User: The target is an FHIPEP family type III secretion protein from Enterobacter cloacae, possibly a single domain: MIGLDLSLEQLLIQATQSGSAIEPGIAENLMKQTEKALQHQEGLGAPPVLLVNPALRLMLSRYLRRIFPQLAVLSSQEINTQRNVRMTYLIGGKG
The starting binder is a 126-residue nanobody: QVQLQESGGGLVAAGGSLRLSCAASGNISRIVAMGWYRQAPGKERELVASISSYGYTYYADSVKGRFTISRDNAKNTVYLAMASLKPEDTAVYYCAADEPPPRLNFSSEDYFKTYWGQGTQVTVSS

Structure prediction before any mutation:
């Protein structure tokens, strides 16, 4: 699965809750990093699934799936906890 | 403003091939994806294939393995190569381009401005 860096996730949650606009550079980098995450998952044969905080699920799905329609955006509430979940890429993370 | 000019539609026998072209002009520097939608009579417009400005491609399940989307950045043109055409591929095909807003706000209803071409008819005879 693909995850979000904690700092990025918290920044997006704060902007969403306050109704504030996302900094243009952050929004653009989110798109670019999502593309890289999908290429990474494809190279591993891993599923194109992004796991996010429930507060972001709808908005990130609407934003990212417009450009990357095969991406599934899920929250922790939607994950089958009976199986091990492997994070193979972190958007906004350092390598 | 962005203008999209489609070409390449027509009548073709089942099993045949066509190549659609979509030339983009105007203020295109902020376009993050281009793609092809199709609309058959009495049906909703559906996404067929798309290509991001980073080169990432998507295909609807109904066309995977038969259609190929590509982009010529020097000409600002996107192509849809359609092979093994079936009568159910008959539709008006529309080119689309997506531009993000200058300021993204997750509280808004609109996350993108989408530009549309005029459409080109593809008819596949059985």
Where do they meet?

Model: The structures are modelled, so every effect on binding is a prediction rather than a measurement. Numbering is sequential along each chain, not by an antibody scheme.

The site is mostly helical. In the binder's CDR3, F106, Y111 and F112 surround target Y63, L104 pairs backbones with target I22, and D98 forms a salt bridge with target R66. In CDR2, Y54, Y56 and Y58 cover a surface running from target K32 and E35 to P69 and Q70.

User: Does F to L at position 106, with F to H at position 112, make a better binder?

Model: No, it is predicted to be far poorer. Binder F106 rests against target M59, L60 and Y63, and F112 against target M31, Y63, R66 and I67. The variant has no reliable placement. Smaller or more polar residues may cover this hydrophobic patch badly, but neither substitution is isolated.

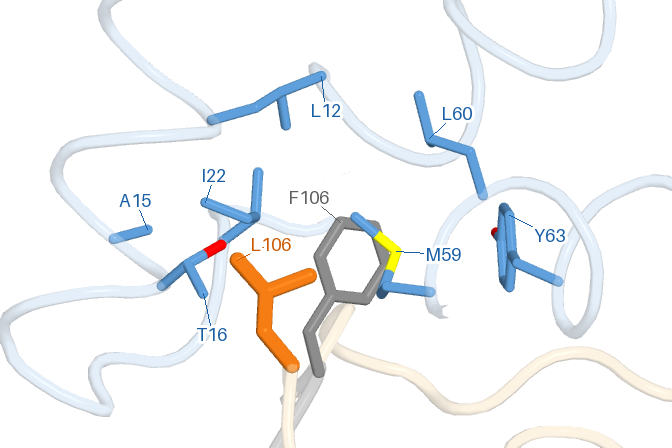
F to L at position 106, old side chain gray and new orange, with target residues including M59, L60 and Y63 in blue. These views use one predicted model apiece and draw its polar contacts as dashes; a bond that most other predictions lack is treated as absent in the text.

User: Does Y to F at position 56, with S to G at position 108, sacrifice binding strength?

Model: Yes, predicted strength falls sharply. Binder Y56 loses the hydroxyl available to bond with target Q70, and glycine may loosen CDR3 where it grazes target R62. Without a dependable modelled complex, the cause stays open.

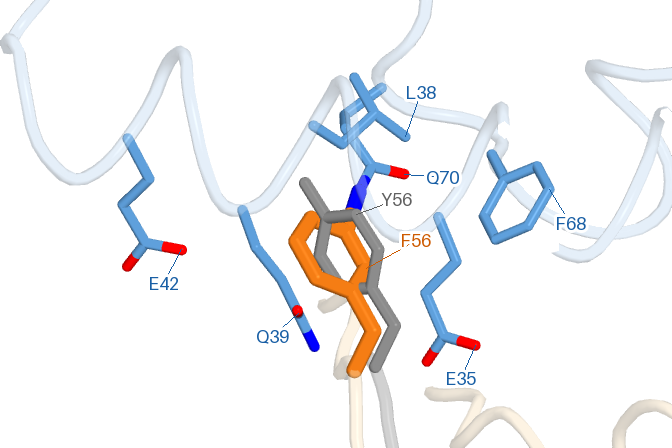
Y to F at position 56, with target E35, L38, F68 and Q70.

User: Does Y to R at position 58, with S to D at position 107, hurt binding?

Model: Yes, predicted binding suffers. Binder Y58 lies against target P69 and Q70, while S107 skims target T16 and G19. Losing the ring or adding charges could matter, but the new contacts are uncertain.

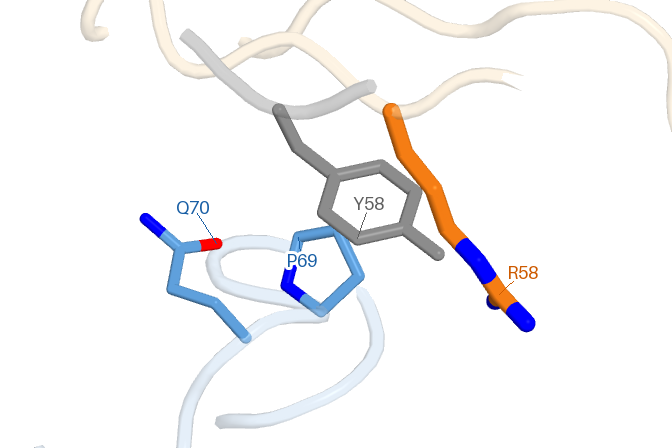
Y to R at position 58, with target P69 and Q70.

User: How does E to W at position 109 compare with the working design?

Model: It probably underperforms by a wide margin. Binder E109 hydrogen-bonds to target R62 through backbone. A bulky indole may distort this stretch of CDR3, though the variant cannot be placed confidently.

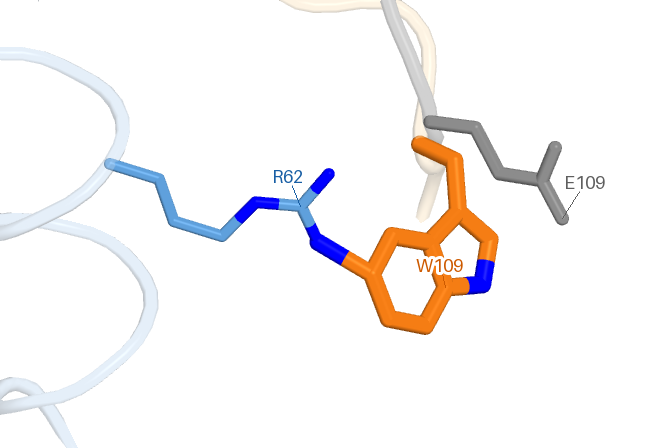
E to W at position 109, with target R62.

User: Is the binder better with S to R at position 50 and Y to L at position 111?

Model: No, it is predicted to be poorer. Binder S50 brushes target I67 and P69, and Y111 leans on target M59, R62 and Y63. No trustworthy arrangement emerges to distinguish crowding by arginine from loss of the ring.

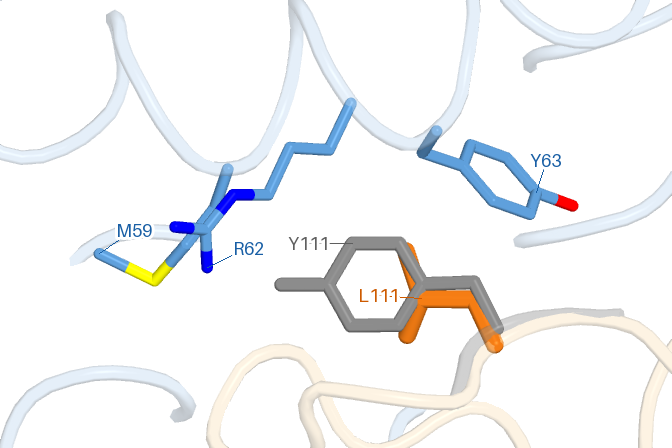
Y to L at position 111, with target M59, R62 and Y63.

User: Does Y to L at position 58, with Y to V at position 111, sacrifice strength?

Model: Yes, computed strength drops, so the start remains the working design. Smaller side chains replace the rings against target P69 and Y63, possibly reducing coverage, but the binding geometry is unresolved.

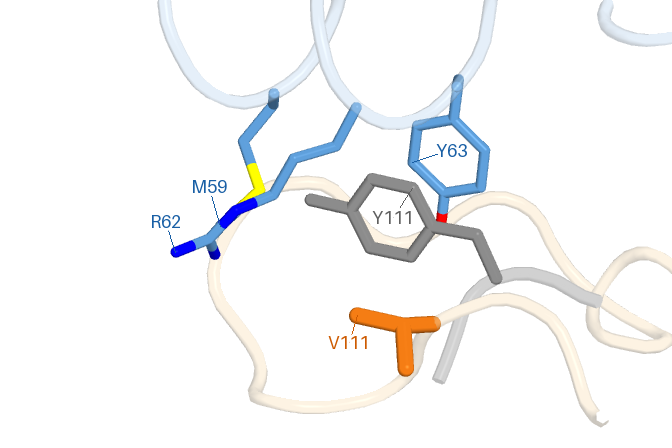
Y to V at position 111, with target M59, R62 and Y63.

User: Does S to I at position 53, with Y to L at position 111, hurt binding?

Model: No, it is predicted to help, and both substitutions enter the working design. Binder position 53, in CDR2, has no steady target contact before or after. L111 keeps target R62 and Y63 but loses M59. These contacts do not explain the gain, though leucine evidently can serve at 111.

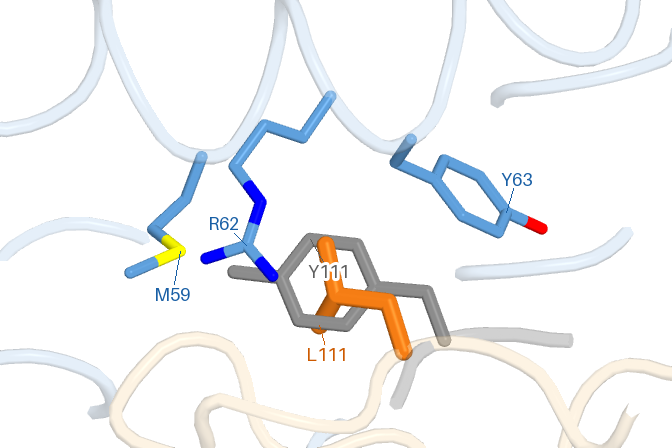
Y to L at position 111, with target M59, R62 and Y63.

User: Evaluate V to Y at position 32 with Y to G at position 54.

Model: It probably underperforms the working design. In CDR1, Y32 retains valine's contacts with target M31 and I67 and adds a hydrogen bond to E35. Binder Y54 covers target M31, E35, I67 and F68, whereas glycine only grazes E35 and Q39. That loss may outweigh the new bond.

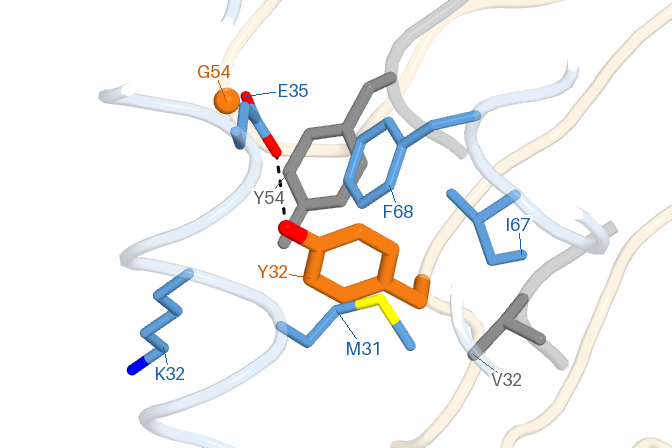
V to Y at position 32 and Y to G at position 54, with target M31, E35 and I67.

User: Does Y to Q at position 56, with R to W at position 103, make a better binder?

Model: No, it is modelled as poorer. Binder Y56 meets target L38, F68 and Q70. Glutamine touches E35 and F68 and hydrogen-bonds to Q70, but gives up L38, perhaps a costly hydrophobic loss. Binder position 103 contacts target A21 either way, while S52 and Y54 lose target I67, so the blame is unclear.

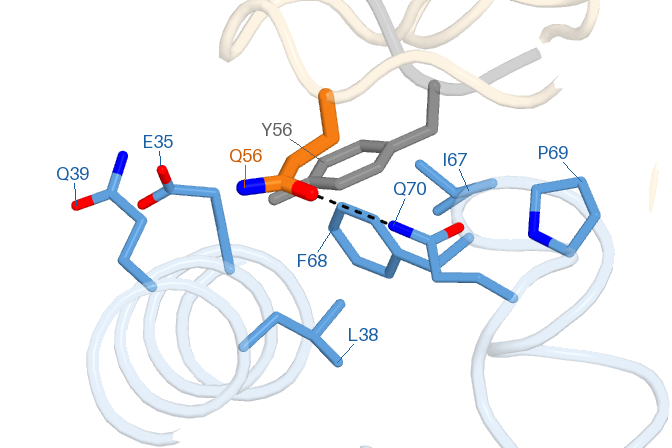
Y to Q at position 56, with target E35, L38, F68 and Q70.

User: Does S to H at position 52 sacrifice strength?

Model: Yes, the predicted loss is large. Binder S52 sits against target I67 and hydrogen-bonds to its backbone. Histidine may be too large for that close approach, although the model finds no convincing fit to inspect.

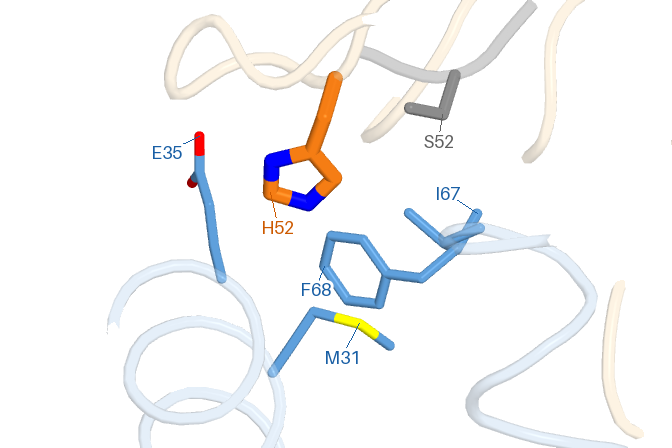
S to H at position 52, with target M31, E35, I67 and F68.

User: Before I order Y to R at position 56, does it hurt binding?

Model: No, it is expected to help, and it joins the working design. Arginine preserves the contacts with target L38, F68 and Q70 and adds salt bridges to target E35 and E42. Its long stem appears to stand in for the ring while its positive tip pairs with the acids. Binder S52 and Y54 lose their hold on target I67, yet the design improves.

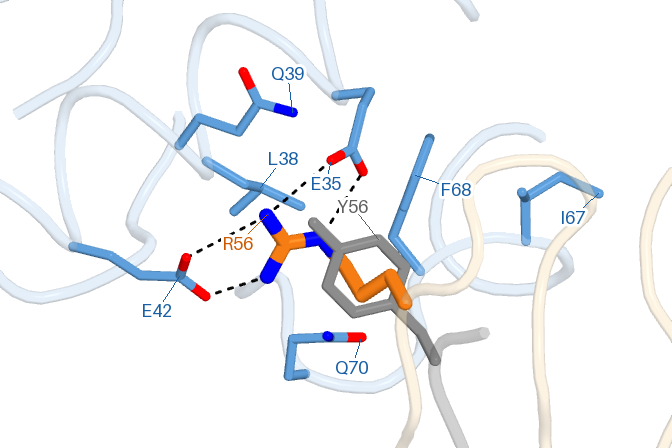
Y to R at position 56, with target E35, L38, E42 and F68.

User: Evaluate N to R at position 105 with E to P at position 109.

Model: It probably outperforms the working design, and both substitutions carry forward. Like asparagine, binder R105 bonds to the backbone of target G19 and rests on A21. Binder E109 has no steady contact at this stage, and proline only brushes target R62. The contacts explain little; proline may stiffen CDR3.

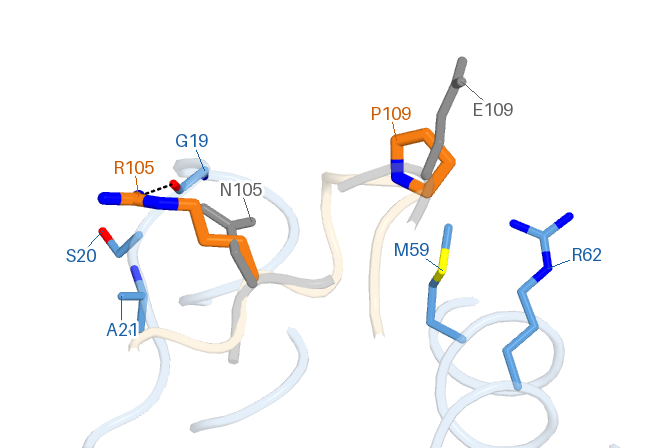
N to R at position 105 and E to P at position 109, with target G19, A21 and R62.

User: Is the binder better with R to I at position 56 and R to P at position 103?

Model: No, it is predicted to be much poorer. Binder I56 touches target E35, Q39 and F68 but cannot form the salt bridges, a plausible cause. Proline also nearly loses target A21 and could contribute.

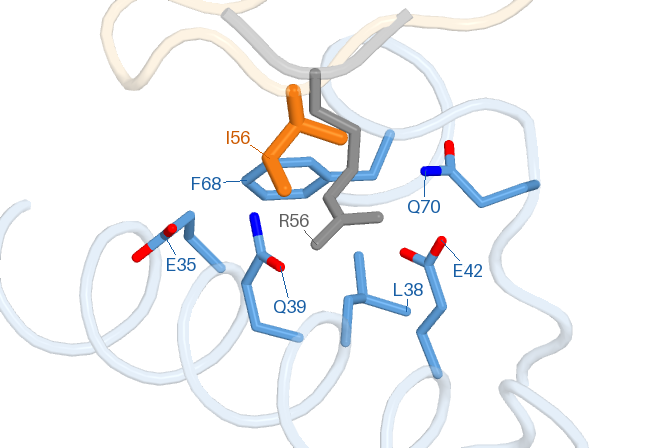
R to I at position 56, with target E35, Q39, E42 and F68.

User: Does D to E at position 98 sacrifice strength?

Model: No, predicted strength is roughly preserved. Either acid lies against target R66 and forms a salt bridge, suggesting that the extra length is tolerated. The working design keeps D98.

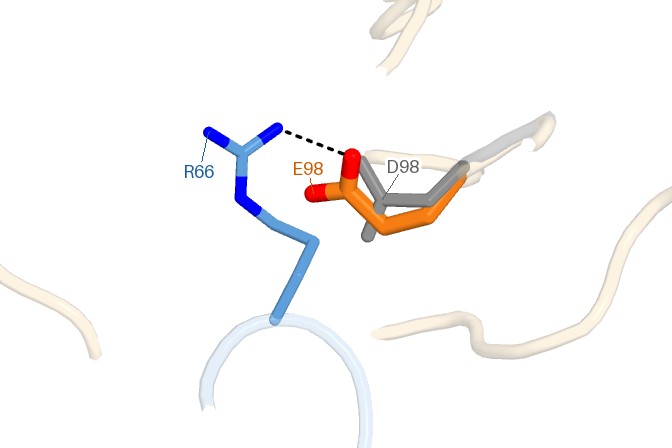
D to E at position 98, with target R66.

User: Does S to D at position 108 hurt binding?

Model: No, it is computed as essentially neutral and is not adopted. Both residues scarcely reach target M59, so the charge probably finds no partner. Binder F112 gains contact with target M31 without clear benefit.

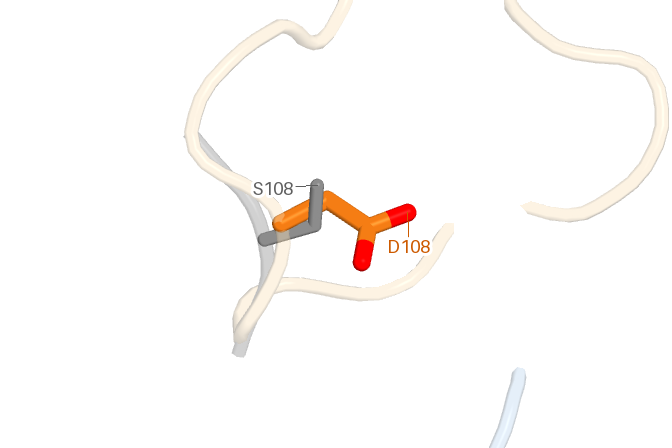
S to D at position 108, with no target residue close enough to draw.

User: Evaluate S to V at position 107 with S to D at position 108.

Model: It probably matches the working design, which stays unchanged. Both serines are peripheral. Binder V107 settles against target G19 and D108 gains a backbone hydrogen bond to target R62, but binder R105 loses its bond to G19. These changes may cancel.

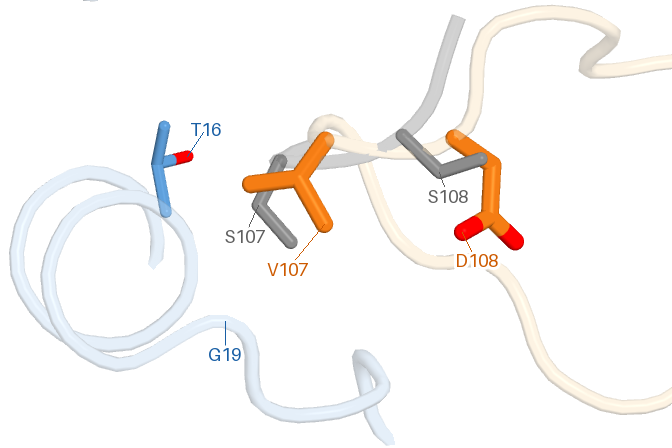
S to V at position 107 and S to D at position 108, with target T16 and G19.

User: Does S to Y at position 52, with R to I at position 56, make a better binder?

Model: No, the prediction is far poorer. Binder S52 now only skims the target, whereas tyrosine spreads over target M31, E35, I67 and F68. However, I56 forfeits the salt bridges, and binder Y54 loses target M31, F68 and its bond to K32. The two tyrosines may compete for one surface, but this trial isolates neither substitution.

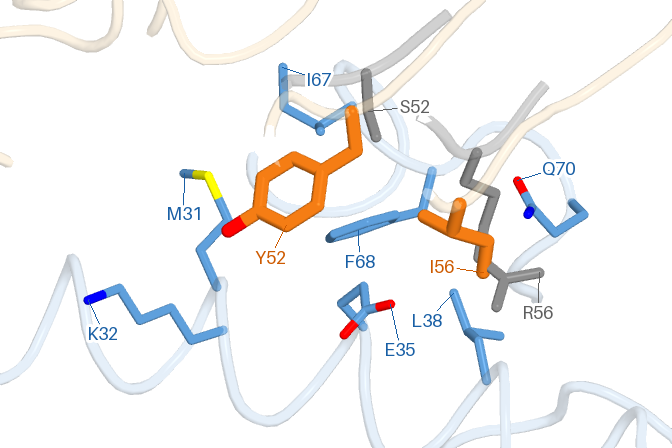
R to I at position 56 and S to Y at position 52, with target M31, E35, I67 and F68.

User: Does Y to G at position 54 alone sacrifice strength?

Model: Yes, predicted strength falls greatly. Binder Y54 covers target M31, K32, E35 and F68 and hydrogen-bonds to the K32 backbone, while glycine hardly reaches E35. Binder R56 also loses its salt bridge to target E35, suggesting that the ring both fills this surface and supports its neighbor. The working design keeps Y54.

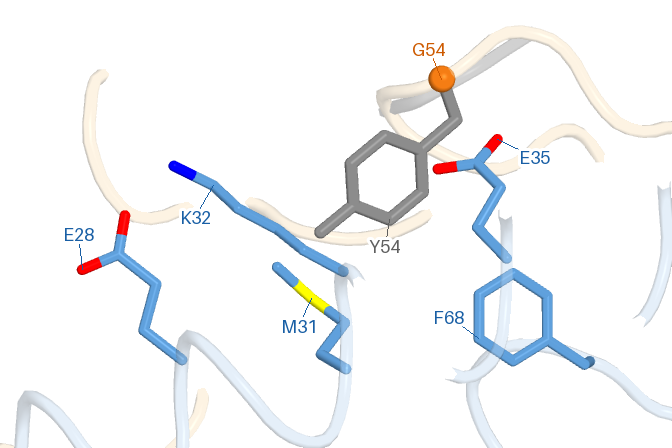
Y to G at position 54, with target M31, K32, E35 and F68.

User: Which design is best overall?

Model: The best design, predicted to bind far better than the start, is: QVQLQESGGGLVAAGGSLRLSCAASGNISRIVAMGWYRQAPGKERELVASISIYGRTYYADSVKGRFTISRDNAKNTVYLAMASLKPEDTAVYYCAADEPPPRLRFSSPDLFKTYWGQGTQVTVSS

It carries S to I at position 53, Y to R at position 56, N to R at position 105, E to P at position 109 and Y to L at position 111. Its interface is modelled with confidence.

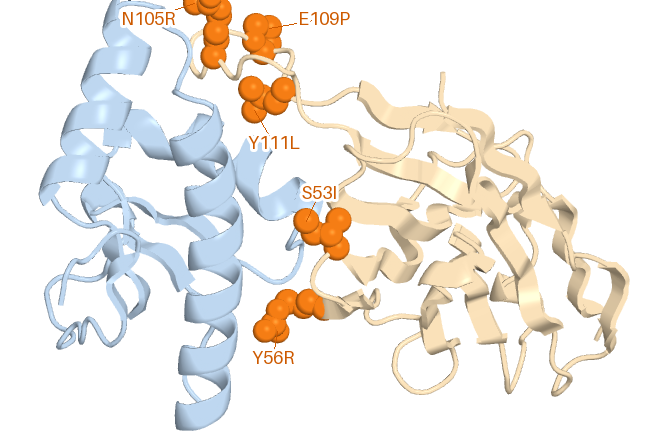
The whole final complex, target pale blue and binder pale orange, with side chains that differ from the start as orange spheres.

User: What does this target want from a binder?

Model: The predictions most clearly favor tyrosine at binder position 54, against target M31, K32 and F68, and arginine at 56, crossing target L38 and pairing with E35 and E42. Single substitutions support both.

In CDR3, they favor hydrophobic coverage of target Y63 by L104, F106, L111 and F112, and either acid at 98 facing target R66. Binder L104 and R105 also bond to the target backbone at I22 and G19. Binder I53, L111, R105 and P109 arrive in pairs, so their individual value is uncertain, while positions 107 and 108 tolerate some change.

The predictions disfavor glycine at binder position 54, histidine at 52 and tryptophan at 109. On evidence from paired substitutions only, they also discourage isoleucine or glutamine at 56 and replacing binder Y58, F106 or F112.